Editing a nanobody against ribosome-binding factor A

The target is ribosome-binding factor A from a Dehalococcoidia bacterium.

Target sequence: MTRRTDRINGVLRQEISKLLSHELNDPRLSGVVSITQVETSTDLRRARVYVSVLGDQQEKNTVLSGINSATRFMRRELGERLTIRYVPELSFVLDESLDEAERIFNLMDNLGTNGHSDGDNKG

Starting nanobody, numbered sequentially along the chain: QVQLVESGGGLVQPGGSLRLSCAASRSGGRILYAGWYRQAPGKERESVASHYTGGSANYADSVKGRFTISRDNAKNTVYLQMNSLKPEDTAVYYCTTIWSPGLEESWGQGTQVTVSS

A model of the two together, with the target as the first chain:
């Protein structure tokens, strides 16, 4: 709940995004996959990880299944890279914010604006 | 433990510039997050600028376009370049970092910035 937790969430978001970019670059996960939010418990034992995926429900489920199968690997890498004794249990859930961003993009297209951004999603 | 020492604060006229520095006393590990916060008298501490390693910098709306966070990894130092300063920027500025190993959060003691004619 605290501002410290928010900073920890941001650190984990960046580290998990890097692992996904380097380790899960599988053609079968070809949709847009990004980590949009991380919510950790205050004791850092659990983390809920929100994932945005473009595609229909089947594509989203396939991506999430692939990410879930890599959870043990990701926790091991986090522990090593961050040198922490207790790596949070990771729970991955779909984030519908990508669907909302797609709706906003379509609105902006109607206004003649089609910019691309390479922000935090590059991880 | 990481100790952070801020410097570069002071009295400056409106429209002026200052560069804040935040030197870490650690020779090993890596910075995972660096941030600048400020607190004016009677107000709550607020985020001014933040940078997660590997990501883009983020800024409060009130300073966007005027302030730039940066860092020098070789010197374990975080900077805040402050341009076009306004009286509303008057505050104590604090540096904070999160480090590997251990996700250790550290805070500096703060440096006063006063913008007054």

All structures and binding outcomes here come from computer prediction, and none has been measured.

Step 1. What happens when the binder's Tyr33 goes to Asp and Glu105 to Gln? Tyr33 in CDR1 rests against target Arg7, while Glu105 in CDR3 forms a salt bridge with that arginine and touches target Arg4.

Prediction: Computed binding goes down sharply, with no reliable placement of the binder. Removing both a ring and a charge partner from Arg7 probably costs too much, though the two effects cannot be separated. The starting design remains the running best.

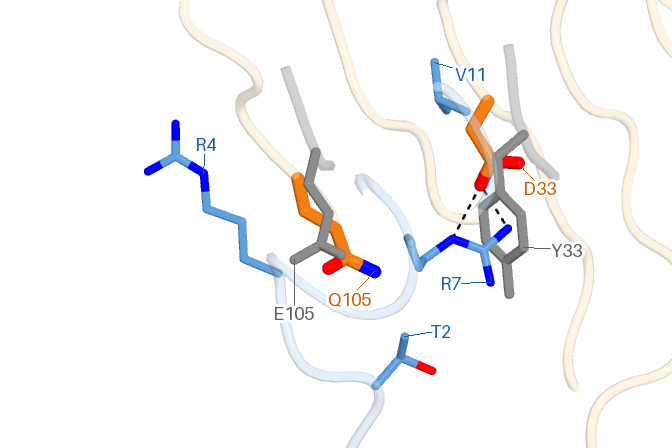
Tyr33 to Asp and Glu105 to Gln near target Arg4 and Arg7, with old side chains gray, new ones orange and target residues blue. These views use one predicted model apiece and draw its polar contacts as dashes; the discussion ignores those that don't recur across predictions.

Step 2. How does Gly54 to Ser fare? This CDR2 glycine only grazes target Gln14.

Prediction: The variant ranks lower and is dropped. Ser54 hydrogen-bonds to target Glu15 and Lys18, but Tyr52 loses target Arg7, Pro101 loses target Thr83, and Gly102 gives up a backbone hydrogen bond with target Leu82. The new polar contacts seem not to repay these losses.

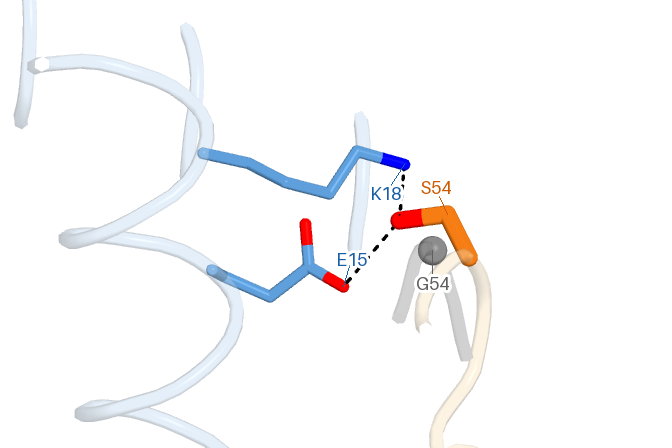
Gly54 to Ser beside target Glu15 and Lys18, with the old binder overlaid on the new pose.

Step 3. Does Asn58 to Glu make a difference? Asn58, in CDR2, has no lasting contact with the target.

Prediction: Computed binding is about unchanged. Glu58 finds no regular partner either, which likely explains the result, although framework Tyr37 now touches target Thr2. The edit is not kept.

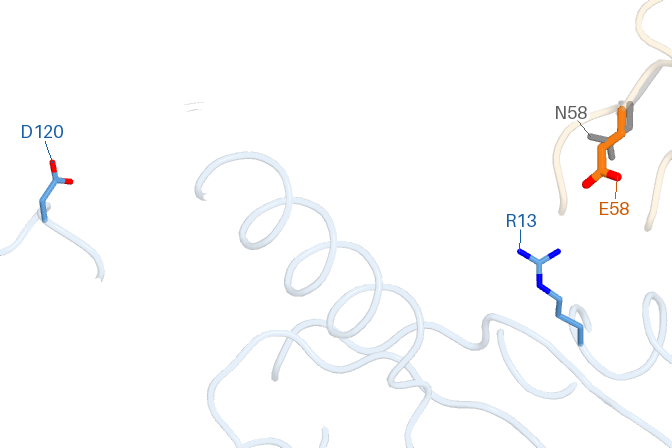
Asn58 to Glu, shown with target Arg13 and Asp120.

Step 4. What follows from Thr96 to Phe? The threonine, at the base of CDR3, brushes target Arg7.

Prediction: The edit is predicted to destabilize the complex severely, leaving its arrangement uncertain, and is discarded. A bulky ring may crowd the space where the binder's Tyr33, Tyr37 and Glu105 gather around the arginine.

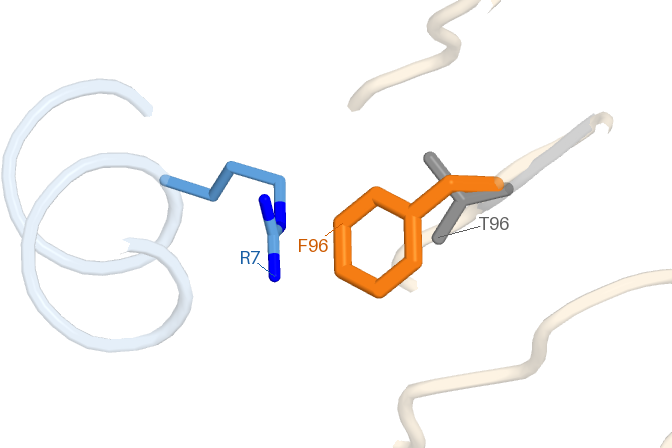
Thr96 to Phe near target Arg7, overlaid on the earlier pose.

Step 5. What does Gly55 to Ser do? Gly55 sits in CDR2, in faint contact with target Gln14.

Prediction: The ranking holds roughly level, and the running best stays. Ser55 skims Gln14 just as the glycine does, so a small side chain appears to be tolerated without adding anything.

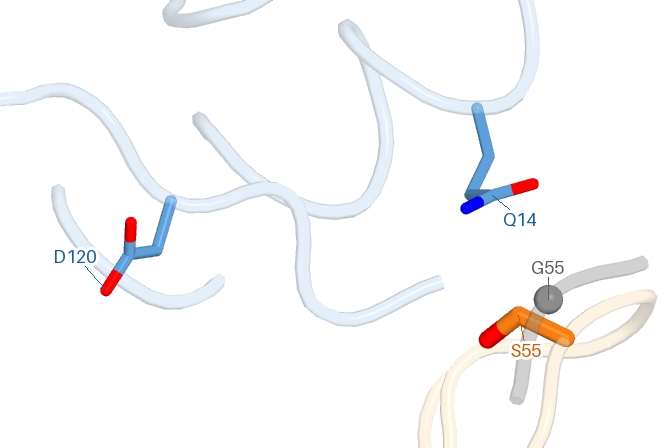
Gly55 to Ser, shown with target Gln14 and Asp120.

Step 6. How does the complex respond to Leu103 to Arg? This CDR3 leucine nestles against target Ile8, Leu82 and Ile84.

Prediction: Computed binding goes down steeply, and no dependable pose emerges. Those three target residues form a hydrophobic patch, where a charged group would probably shed water without finding a partner. Leu103 stays.

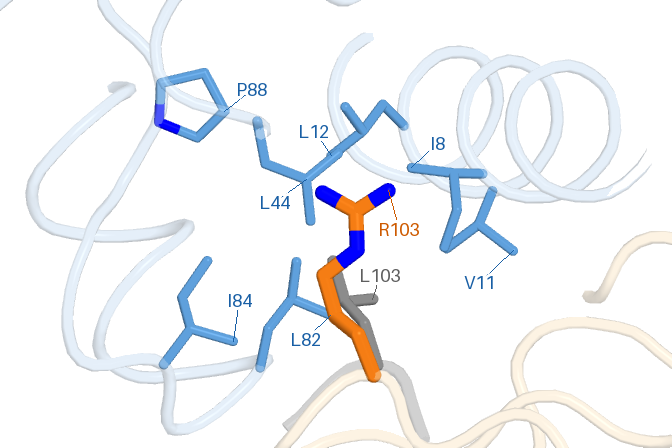
Leu103 to Arg among target Ile8, Leu82 and Ile84, overlaid on the earlier pose.

Step 7. What comes of Gly54 to Tyr together with Gly55 to His? Both CDR2 glycines lie at the edge of target Gln14.

Prediction: The pair ranks lower, with the binder's position left in doubt, and is set aside. Two rings may crowd the turn or restrict backbone shapes that glycine allows. Either edit could be responsible.

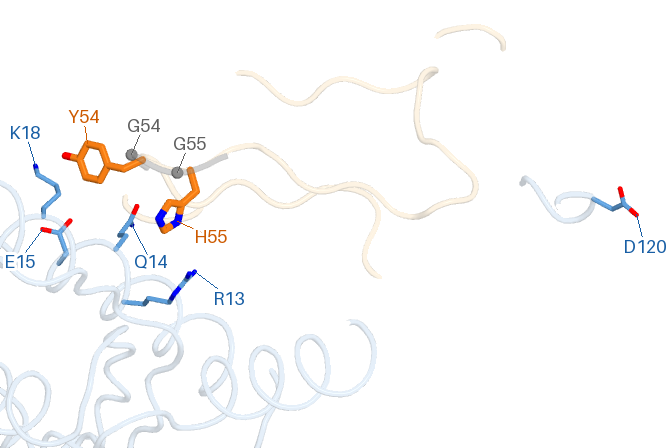
Gly54 to Tyr and Gly55 to His near target Gln14, Glu15 and Lys18.

Step 8. What about Arg30 to Lys with Thr96 to Ser? Arg30 in CDR1 forms a salt bridge with target Glu15 and a hydrogen bond to the backbone of target Arg81, close to the like charge of target Lys18. Thr96 lightly touches target Arg7.

Prediction: Computed binding goes down, so neither edit is kept. Lys30 holds none of the arginine's contacts, while Ser96 still grazes Arg7. Leu103 also loses target Ile8 and Leu82, and Gly102 its backbone bond to Leu82. This loosening of CDR3 may matter as much as the lost salt bridge, and cannot be assigned to one edit.

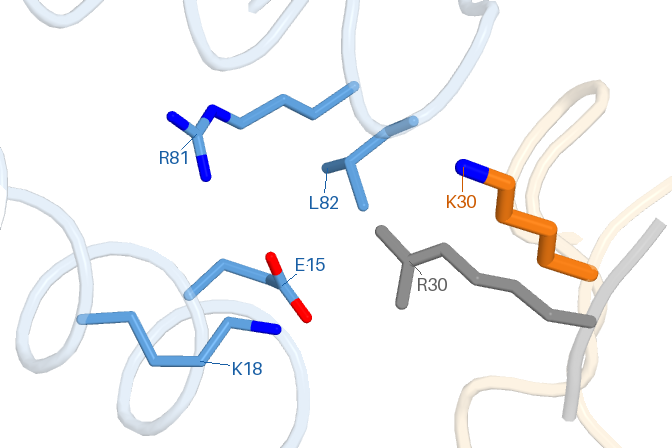
Arg30 to Lys, shown with target Glu15, Lys18 and Arg81.

Step 9. Where does Gly55 to Ser plus Leu103 to Val lead? Gly55 skims target Gln14, and Leu103 lies against target Ile8, Leu82 and Ile84.

Prediction: The design ranks far lower, lacks a trustworthy pose and is dropped. Since Ser55 alone is neutral in step 5, valine is the likely cause. It is hydrophobic but may be too short to fill the patch.

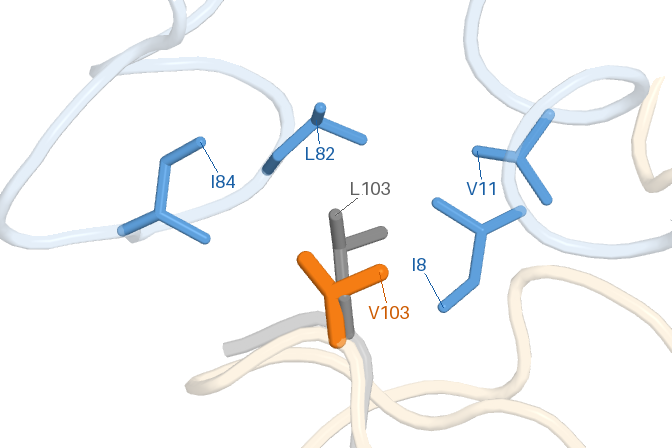
Leu103 to Val beside target Ile8, Leu82 and Ile84.

Step 10. What is the effect of Ser56 to Asn and Leu103 to Thr? Ser56 in CDR2 has no consistent target partner, whereas Leu103 covers the hydrophobic patch.

Prediction: These edits are predicted to destabilize the complex greatly, and no clear binding arrangement remains. Threonine is both shorter and more polar than leucine, making it the likelier cause, though Asn56 is not tested alone. Both are discarded.

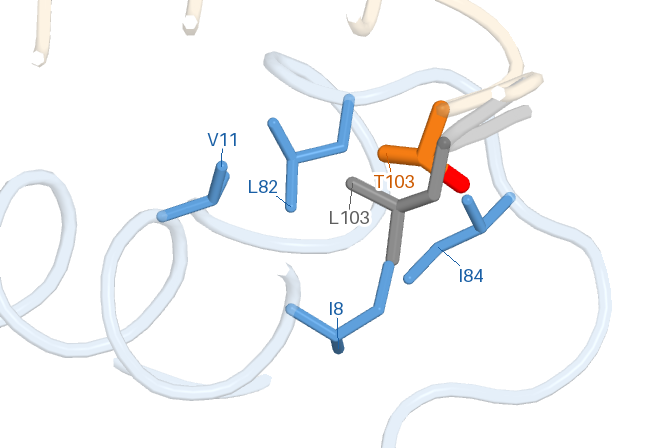
Leu103 to Thr near target Ile8, Leu82 and Ile84, overlaid on the earlier pose.

Step 11. How do Tyr52 to Gly and Ser56 to Ala fare together? Tyr52 in CDR2 lies along a target helix, touching Arg7, Gly10, Val11 and Gln14. Ser56 makes no regular contact.

Prediction: Computed binding goes down a long way, and the binder cannot be placed with confidence. Losing the broad ring probably accounts for most of this, although the alanine may contribute. The running best is unchanged.

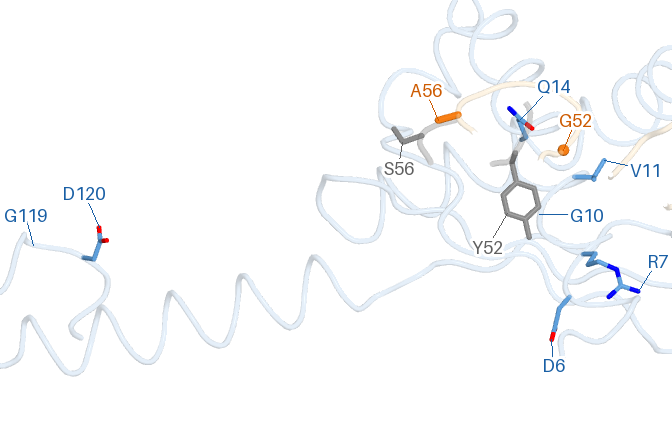
Tyr52 to Gly and Ser56 to Ala near target Arg7, Gly10, Val11 and Gln14.

Step 12. What happens with Tyr52 to His alone? The tyrosine covers that same stretch of target helix, from Arg7 to Gln14.

Prediction: This variant ranks far lower, again without a settled pose, so Tyr52 stays. Histidine's smaller, more polar ring probably makes a poor cover for the surface around target Gly10 and Val11.

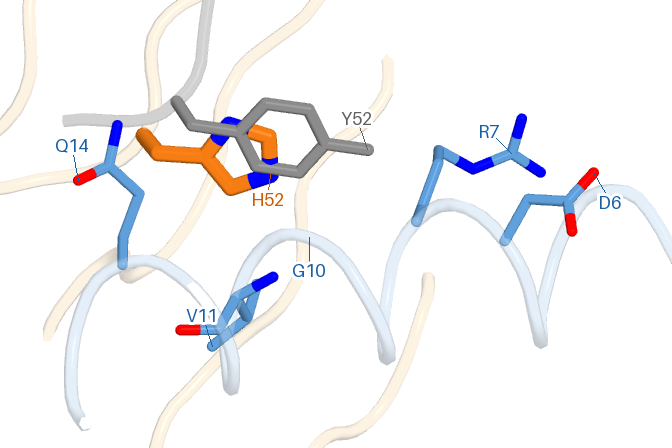
Tyr52 to His beside target Arg7, Gly10, Val11 and Gln14.

Step 13. What results from Ile98 to Leu and Leu103 to Phe? In CDR3, Ile98 touches target Arg7, Ile8 and Val11, and Leu103 meets target Ile8, Leu82 and Ile84.

Prediction: Computed binding goes up, and this becomes the running best. The pose shifts. Leu98 keeps Arg7 and Ile8, while Phe103 contacts Ile8, Val11 and Ile84 and makes a backbone hydrogen bond to target Arg4. Gly102 loses its bond to Leu82, and Ser100 replaces Pro101 against target Thr83. A larger hydrophobic group may fill the patch better, but the credit belongs to the pair.

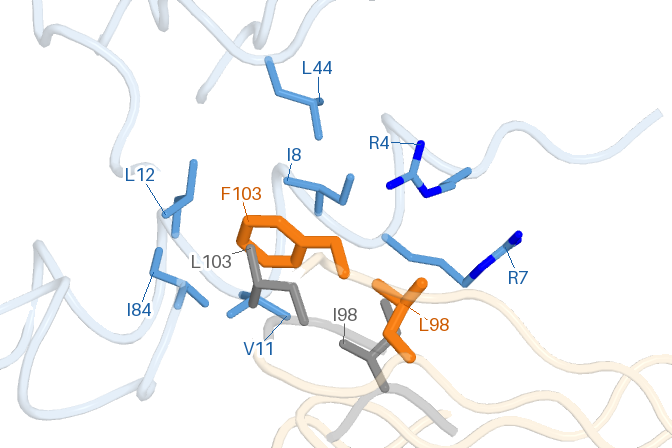
Ile98 to Leu and Leu103 to Phe among target Arg4, Arg7, Ile8, Val11 and Ile84.

Step 14. What does Asn58 to Glu do in this design? Asn58 still has no persistent contact with the target.

Prediction: The edit is predicted to stabilize the complex and joins the running best. Glu58 forms a salt bridge with target Arg13 and a hydrogen bond to target Gln14. Ser56 and Tyr52 also engage Gln14, while Thr53 and Gly55 lose their backbone bonds to it. The same edit is neutral in step 3, so the shifted pose probably brings Arg13 within reach.

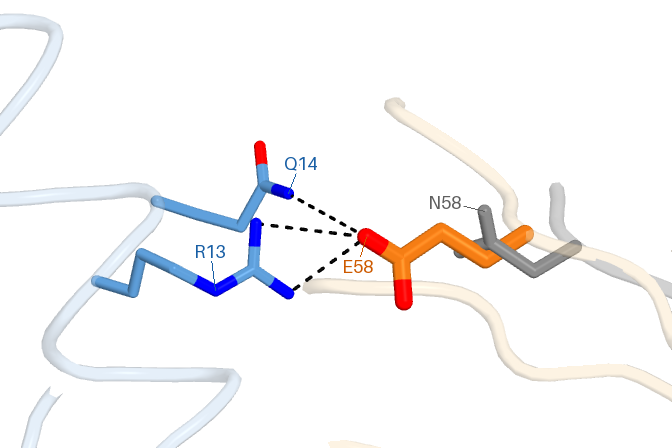
Asn58 to Glu, shown with target Arg13 and Gln14.

Step 15. What follows from Tyr33 to Val with Pro101 to Arg? Tyr33 leans on target Arg7. Pro101 in CDR3 now rests against target Ile84 and Arg85, sharing a backbone hydrogen bond with the latter.

Prediction: The variant ranks much lower and is dropped. Val33 touches target Val11 and bonds to Arg7 through its backbone, but framework Tyr37 loses its hydrogen bond to Arg7. Arg101 keeps none of the proline's contacts, perhaps repelled by Arg85. Either disruption could explain the result.

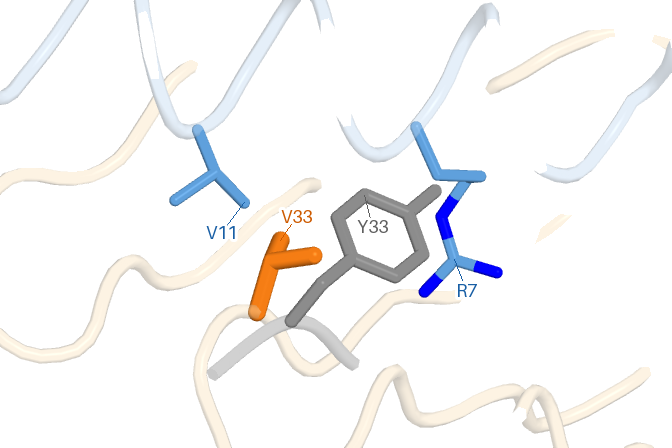
Tyr33 to Val beside target Arg7 and Val11.

Step 16. How does Ser100 to Glu turn out? This CDR3 serine sits against target Thr83.

Prediction: Computed binding goes down heavily, so Ser100 stays. Glu100 keeps the contact and adds a hydrogen bond to Thr83, but neighboring Pro101 loses target Ile84 and Arg85, including the backbone bond. The longer, charged side chain seems to displace the loop tip.

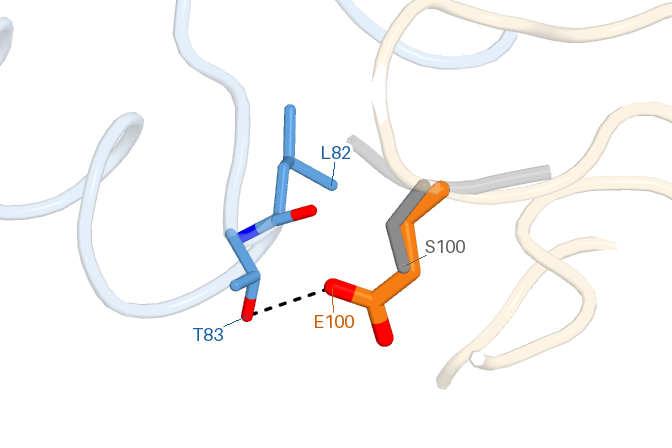
Ser100 to Glu near target Leu82 and Thr83.

Step 17. What comes of Arg30 to Phe and Ser56 to Gly? Arg30 now hydrogen-bonds to target Thr83 and the backbone of target Arg81, and Ser56 to target Gln14.

Prediction: The ranking hardly moves, and the edits are not adopted. Phe30 lies against Thr83, while Gly56 only brushes Gln14. The lost hydrogen bonds may be dispensable in this pose, or the ring's packing may offset them.

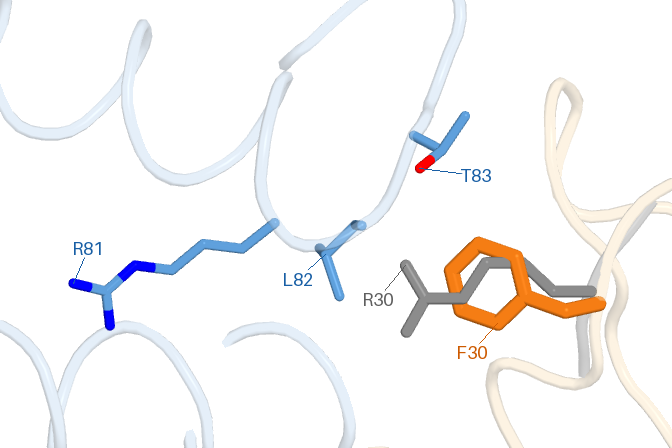
Arg30 to Phe, shown with target Arg81, Leu82 and Thr83.

The best design overall comes from step 14 and carries Asn58 to Glu, Ile98 to Leu and Leu103 to Phe. It ranks far higher than the start, with a confidently predicted interface.

Final sequence: QVQLVESGGGLVQPGGSLRLSCAASRSGGRILYAGWYRQAPGKERESVASHYTGGSAEYADSVKGRFTISRDNAKNTVYLQMNSLKPEDTAVYYCTTLWSPGFEESWGQGTQVTVSS

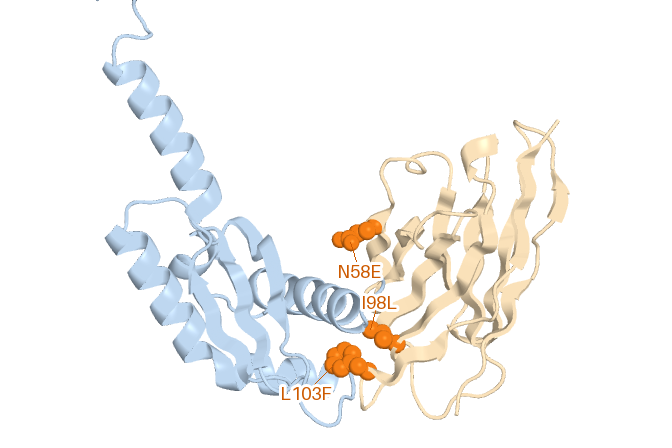
The final complex, with the target pale blue, the binder pale orange and side chains that differ from the start as orange spheres.

What does this target want from a binder? The predictions favor a large hydrophobic side chain at binder position 103, against target Ile8 and Ile84, with Phe103 and Leu98 the best pairing tried. They favor Tyr52 over target Gly10 and Val11, and keeping Tyr33, Tyr37 and Glu105 around target Arg7, though those three are not tested singly. Glu58 helps when the pose lets it reach target Arg13, and the small Ser100 with Pro101 holds the CDR3 tip along target Thr83 to Arg85. Binder positions 30 and 56 look more forgiving in the final pose.

The predictions disfavor short, polar or charged residues at binder position 103, smaller replacements for Tyr52, a bulky ring at 96, glutamate at 100 and the tested replacements for Gly54. A new hydrogen bond appears to be a poor trade when it pulls CDR3 from its existing contacts.